The surface this nanobody covers, on a methyltransferase domain-containing protein, is a patchwork of loops, short stretches of helix and bits of strand. An exposed phenylalanine and some small hydrophobic side chains lie close to both acidic and basic residues. All the structures and binding effects here come from computation, and none has been measured.

Target: MWDERYAASDRVWSAGPNAEVERIVSPWPPGRALDLGAGEGRHAIWLASLGWRVTAVDFSAVGLGKGESEATRRGLAVDWAVADARSWQPSPGVLYDLVLVAYLHLPEDVLGRCRRWLAPGGALVVVGHALRNLTDGVGGPQDPALLHTLDELRAASEDLHVERCEELVRHTEGGDAIDAVLVARRPAA

Starting nanobody: QVQLVESGGGSVQAGGSLRLSCAASGVDEGVDSLGWFRQAPGKQREFVAAIALDDGTTYYADSVKGRFTITRDNAKNTMYLQMDSLKPEDTAVYYCNARRDDDDYDGFYYWGQGTQVTVSS

In silico complex, binder last:
Amino acid sequence: MWDERYAASDRVWSAGPNAEVERIVSPWPPGRALDLGAGEGRHAIWLASLGWRVTAVDFSAVGLGKGESEATRRGLAVDWAVADARSWQPSPGVLYDLVLVAYLHLPEDVLGRCRRWLAPGGALVVVGHALRNLTDGVGGPQDPALLHTLDELRAASEDLHVERCEELVRHTEGGDAIDAVLVARRPAA
Amino acid sequence: QVQLVESGGGSVQAGGSLRLSCAASGVDEGVDSLGWFRQAPGKQREFVAAIALDDGTTYYADSVKGRFTITRDNAKNTMYLQMDSLKPEDTAVYYCNARRDDDDYDGFYYWGQGTQVTVSS
Repeated sequence: MWDERYAASDRVWSAGPNAEVERIVSPWPPGRALDLGAGEGRHAIWLASLGWRVTAVDFSAVGLGKGESEATRRGLAVDWAVADARSWQPSPGVLYDLVLVAYLHLPEDVLGRCRRWLAPGGALVVVGHALRNLTDGVGGPQDPALLHTLDELRAASEDLHVERCEELVRHTEGGDAIDAVLVARRPAA
Repeated sequence: QVQLVESGGGSVQAGGSLRLSCAASGVDEGVDSLGWFRQAPGKQREFVAAIALDDGTTYYADSVKGRFTITRDNAKNTMYLQMDSLKPEDTAVYYCNARRDDDDYDGFYYWGQGTQVTVSS
């Protein structure tokens, strides 16, 4: 019954990062990164390949386990943590130059917590399906509670310098998806 | 929608065994794993065990390795957690969970209502 899924799961890393995440982050010098809601680690592995020191957090031991196997195969190091992303916190004193939340909806309060983990000059990057995707786009979650609005993203970043907060069209083989994108930066010291 | 119902919790003396069941409905090709978390009073919810639906690979928290075994009955869409050599620190509410993966790896998590396990000295 479940056998048809094996080939699809093996392809996640060959596709690389989400194209918009890649466009945003590729110019940045590597530092310490958090991939919150990492799944199978497509972003964590990509960031590690660029020289970032990556922590990858997800609920799924299965997803992270597949990511760990792939990272090992590539000779890449990532800190994998199986945890409830809604309540997880880094060790005291740990700050990140990048906090990435890609295609994972968190309550506004939890997303606001993430900004406190930014190092001076660090960036919060959120990319995920916009609420408008339900009516105007393809794919993604069908529960409105799992989708992003620009108002939600602005509220989560009110004490940061917002570089981008917008909706974008992502062209897929199944049609156009509508994403929300936030890039917000903690002022340098 | 994925729905998960736990059963099999109860009270047992230290050293004893229990078997938890999770009846899963709404599990389609998008669901890639089933698993167990637990939450003791005053503590955060912690990972216990998981099983990959594609190849049956199992994962365990260090605290339960060698004592707990996760299995799945594909015919019944039911997952089991065999808990042997139980200790008082295993006392918790145990939650079945499912992870739904889609084309862009958003990761949706579904939770059951929980079943209480109490291990007395």

Residues are numbered sequentially along each chain, not by an antibody scheme. Each design is compared with the parent, the best design so far.

## Positions 53 and 109

The first design changes L to N at position 53 and Y to K at position 109. Provided both edits are present, the binder's hold on the target is predicted to loosen.

The binder's L53, in CDR2, has no steady contact. Its Y109, in CDR3, hydrogen-bonds to the target's D58 and rests against the target's F59. Lysine could in principle pair with an aspartate, but it has no ring to lay against a phenylalanine. The variant finds no reliable pose, and the two edits cannot be judged separately.

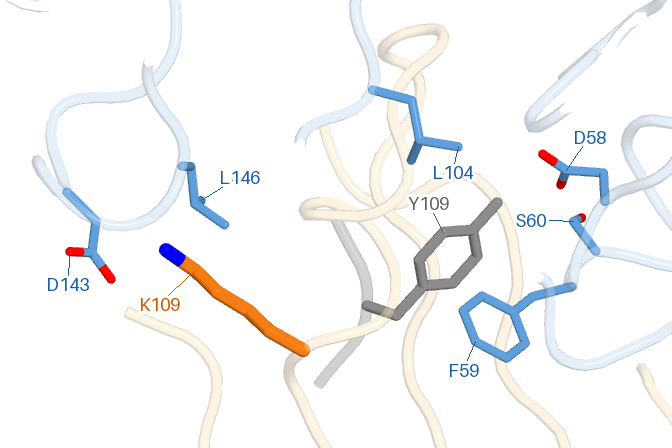
Y to K at position 109 near the target's D58 and F59, with the variant laid onto the parent's pose, the old side chain gray, the new one orange and target residues blue. Dashes in these pictures mark polar contacts in a single prediction; the text goes by what most predictions agree on, which may be fewer bonds.

## Position 59

Where Y is changed to S at position 59, the binder's predicted affinity drops steeply.

This CDR2 tyrosine lies across the target's A61, V62 and G65, small helix residues that leave room for a broad ring. Serine keeps a hydroxyl but probably covers too little of the patch, and no dependable pose emerges.

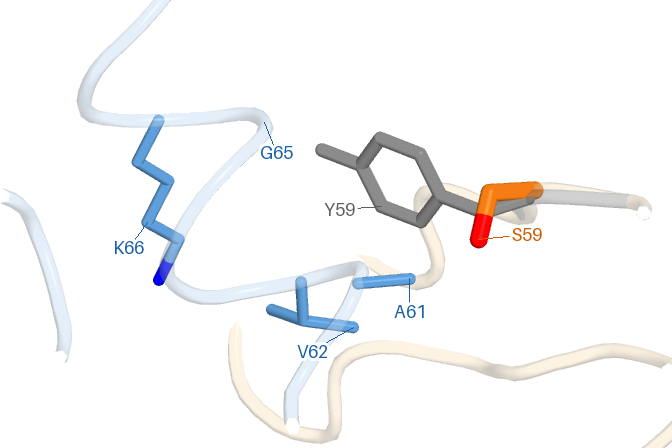
Y to S at position 59, laid onto the parent's pose, beside the target's A61, V62 and G65.

## Positions 54 and 101

The predicted outcome of D to E at position 54 with D to R at position 101 is a large gain in binding. This design becomes the parent.

In CDR3, D101 sat close to the target's E40, acid against acid. R101 turns that into a salt bridge, despite lying near the target's positive K66. In CDR2, E54 keeps the aspartate's salt bridge to K66 but gives up its contacts with the target's Y6. Elsewhere, the binder's R99 also pairs with E40, its F37 meets the target's D84, and its D106 meets G39. Relieving the charge clash is the likeliest explanation, though neither edit is tested alone.

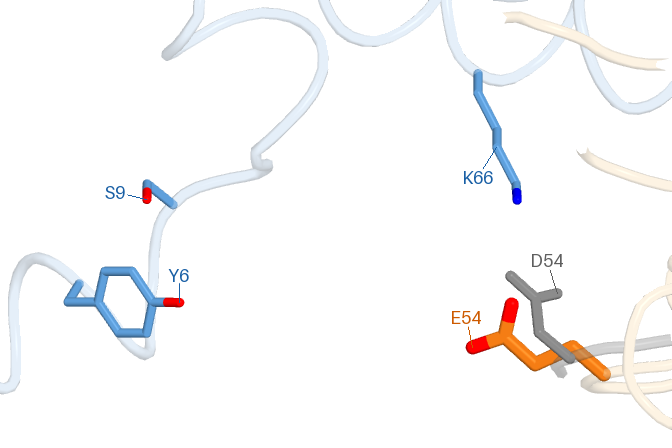
D to E at position 54, with the target's Y6, S9 and K66.

## Positions 31 and 99

Next come V to I at position 31 and R to E at position 99. The predicted call is sharply reduced binding.

V31, in CDR1, has no steady contact in this parent, whereas R99 forms a salt bridge with the target's E40. Glutamate would put a negative charge back beside that acid, a plausible cause, although the isoleucine may contribute. The variant cannot be placed with confidence.

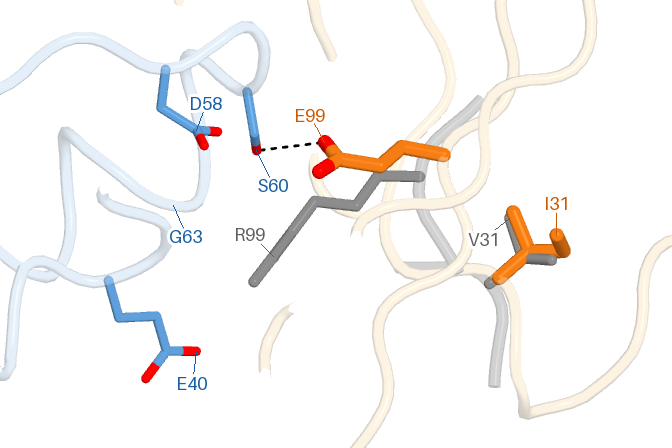
R to E at position 99 and V to I at position 31, with the target's E40, D58 and S60.

## Position 104

With D changed to E at position 104, the binder's modelled hold stays about the same, so the parent is kept.

This CDR3 aspartate only grazes the target's H129, G139 and R170. The longer glutamate reaches the target's R42 and forms a salt bridge. An exposed ion pair competes with water, which may be why it adds nothing noticeable.

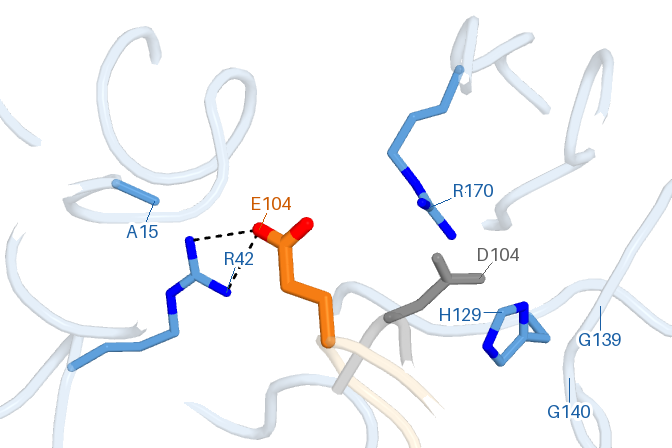
D to E at position 104, with the target's R42, H129 and R170.

## Positions 106 and 109

Where D to Y at position 106 joins Y to K at position 109, computed affinity falls a long way.

The pose shifts. Position 106, in CDR3, leaves the target's G39, and its new ring settles on the target's F59. K109 loses the tyrosine's hydrogen bond to D58 and its packing on F59 and S60, and merely brushes D143 and L146. The binder's F37 and F108 also lose contacts. A ring supplied from another position apparently cannot stand in for Y109.

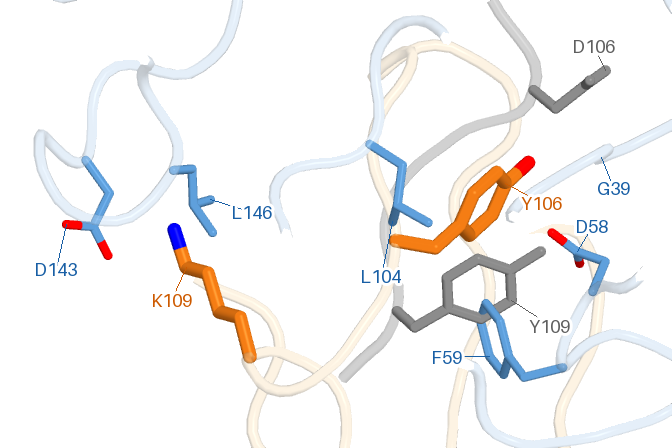
D to Y at position 106 and Y to K at position 109, with the old binder laid onto the new pose, near the target's G39, D58 and F59.

## Positions 59 and 106

The expected outcome of Y to L at position 59 with D to E at position 106 is a large loss of binding.

Leucine still touches the target's A61 and V62. E106 trades contact with G39 for a salt bridge to R42 and packing against Y103, so the contacts do not explain the loss. Branched leucine may cover the helix less well than a flat ring, but this pair cannot establish that.

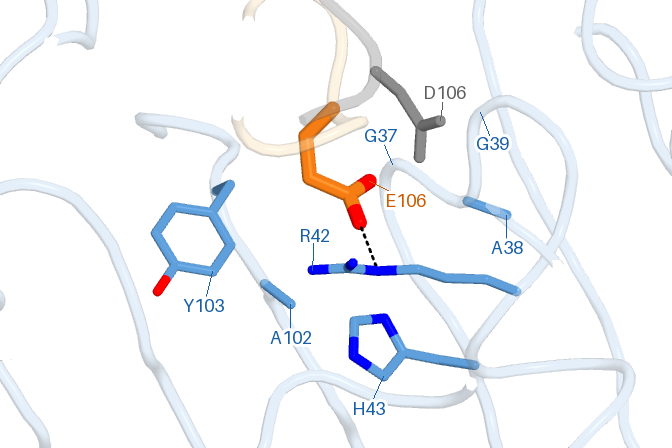
D to E at position 106, with the target's G39, R42 and Y103.

## Positions 32 and 101

Here we look at D to I at position 32 and R to K at position 101. The prediction is much weaker binding.

D32, in CDR1, lies near the target's E40, so removing its charge might seem helpful, while lysine preserves the charge that R101 uses to pair with E40. Yet no trustworthy pose results. Lysine lacks arginine's broad hydrogen-bonding tip, and isoleucine could disturb CDR1, so either might be responsible.

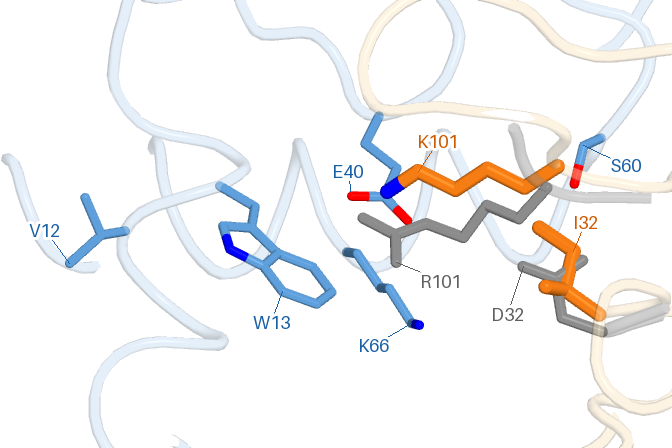
R to K at position 101 and D to I at position 32, with the target's E40, S60 and K66.

## Position 59 again

Provided Y is changed to D at position 59, the binder's predicted hold loosens greatly.

The parent's tyrosine packs against the target's A61 and V62, while the variant has no convincing pose. Aspartate is short and costly to pull out of water, which probably makes it a poor cover for this nonpolar patch.

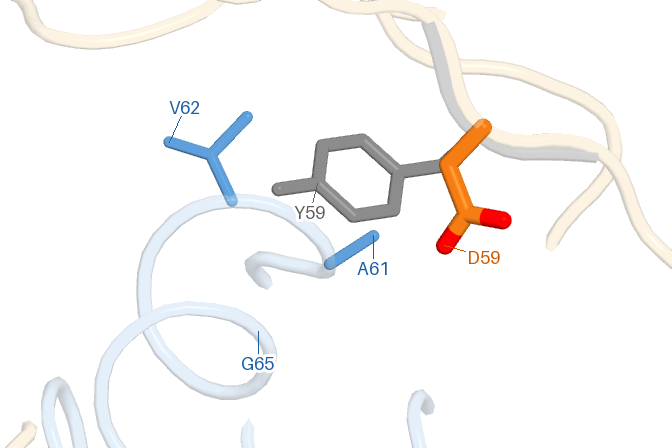
Y to D at position 59, laid onto the parent's pose, beside the target's A61, V62 and G65.

## Positions 52 and 59

Where A to M at position 52 accompanies Y to L at position 59, modelled affinity drops heavily.

Both CDR2 residues touch the target's V62 in the parent, and the variant fails to settle into a clear pose. Leucine at 59 still gave a pose earlier, so methionine may be crowding a tight spot, though that is only an inference.

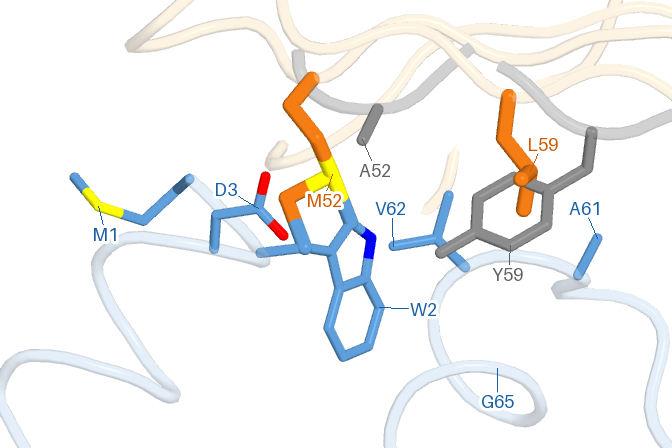
Y to L at position 59 and A to M at position 52, with the target's A61, V62 and G65.

## Position 109

The computed outcome of Y to F at position 109 is a large loss of binding.

Only a hydroxyl is removed. The ring still lies against the target's F59 and S60, but the hydrogen bond to D58 disappears. So do other contacts, including the salt bridge from the binder's R99 to E40. The hydroxyl seems to hold CDR3 in register as well as making its own bond.

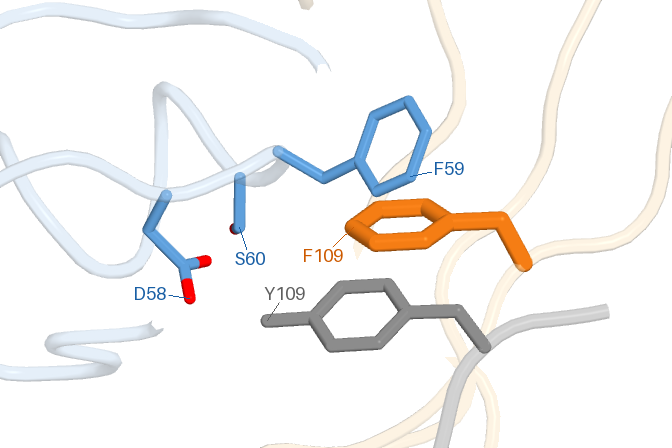
Y to F at position 109, with the target's D58, F59 and S60.

## Positions 33 and 52

This design changes S to A at position 33 and A to S at position 52. The predicted call is enhanced binding, and it becomes the parent.

These residues, in CDR1 and CDR2, touch the target's V62 both before and after, and the binder's R99 now also packs against E40. In effect a hydroxyl moves from one side chain to the other. The fit around the valine may improve, but the contacts do not show which edit helps.

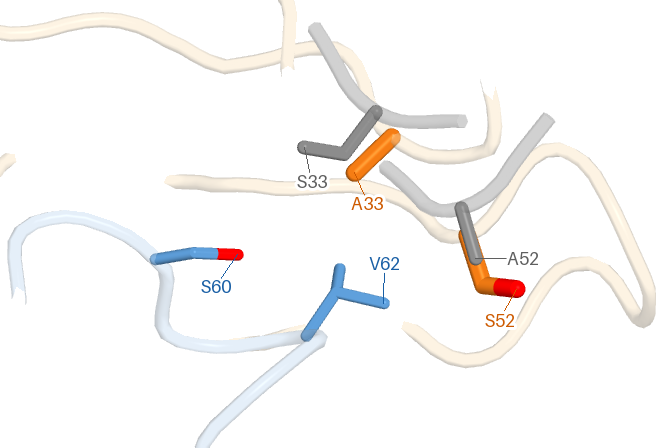
S to A at position 33 and A to S at position 52, with the target's S60 and V62.

## Positions 51 and 109

Provided I to K at position 51 and Y to N at position 109 are present, the binder's hold is expected to loosen considerably.

Position 51, in CDR2, hardly reaches the target's V62 with either residue. N109 still touches the target's F59 but loses the hydrogen bond to D58, and the binder's R99 stops packing against E40. Asparagine is probably too short to do both of tyrosine's jobs, though lysine at a usually buried position could also hurt.

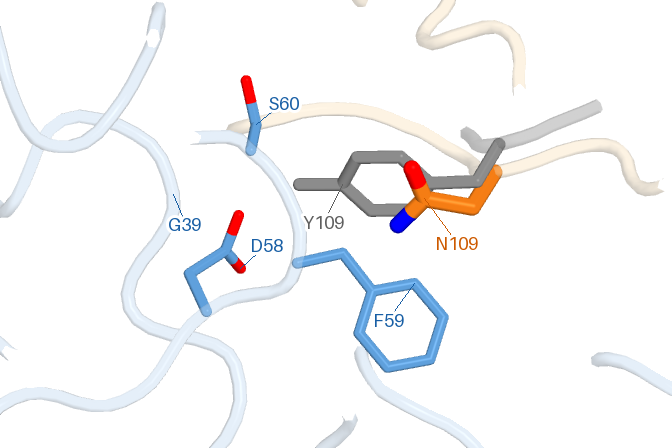
Y to N at position 109, with the target's D58, F59 and S60.

## Position 105

Where Y is changed to G at position 105, predicted affinity climbs, making this the parent.

The CDR3 tyrosine rested on the target's Y103 and R170, while glycine only skims G39 and E40. The pose shifts, and the neighbors benefit: the binder's D104 packs against R42, its D106 forms a salt bridge with R42, and its Y109 reaches L104. Less bulk and a freer backbone probably let the loop seat better.

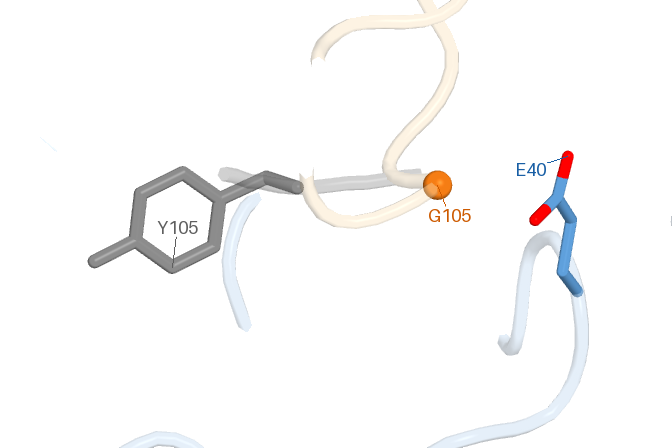
Y to G at position 105 near the target's E40, with the old binder laid onto the new pose.

## Position 105 again

The predicted outcome of G to P at position 105 is a loss of binding.

Proline touches more than glycine, packing against the target's S14, E40 and R42. But the pose shifts, parting the binder's D104 from R42 and its Y109 from L104. As with tyrosine, direct contact here seems to come at the neighbors' expense, perhaps because proline stiffens the loop.

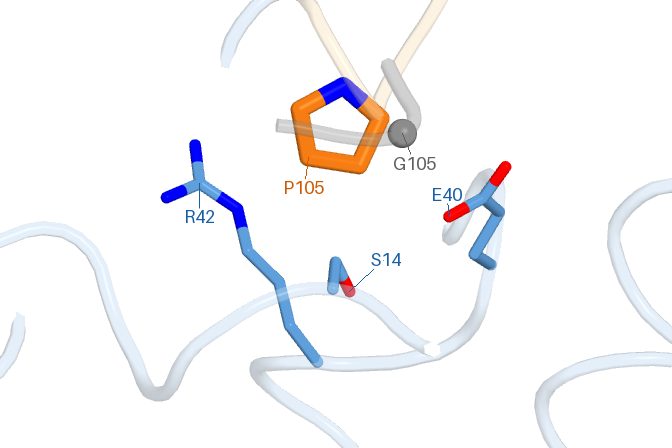
G to P at position 105, with the target's S14, E40 and R42.

## What the target wants

The best design carries A33, S52, E54, R101 and G105, and is predicted to bind far better than the starting nanobody, with a confidently modelled interface.

Final nanobody: QVQLVESGGGSVQAGGSLRLSCAASGVDEGVDALGWFRQAPGKQREFVAAISLEDGTTYYADSVKGRFTITRDNAKNTMYLQMDSLKPEDTAVYYCNARRRDDDGDGFYYWGQGTQVTVSS

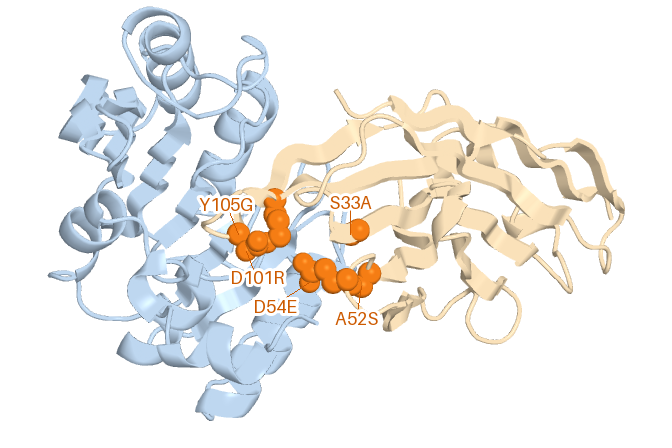
The whole final complex, with the target pale blue, the binder pale orange and side chains that differ from the start as orange spheres.

The predictions favor keeping the binder's Y109, with its ring on the target's F59 and its hydroxyl on D58, and the binder's Y59 over the target's A61 and V62. Framework residues F37, F47 and W111 complete the aromatic cover of this region. Beside V62, small residues do well at binder positions 33 and 52.

Among the charges, the predictions favor arginines at binder positions 99 and 101 facing the target's E40. The best design also pairs its E54 with the target's K66 and its D106 with R42, with glycine preferred at position 105.

They argue against replacing the tyrosine at binder position 59 or 109, placing acids at 99 or 101, and putting bulk or rigidity at 105. An extra contact is no guarantee of better predicted binding, especially if it displaces those the loop already makes.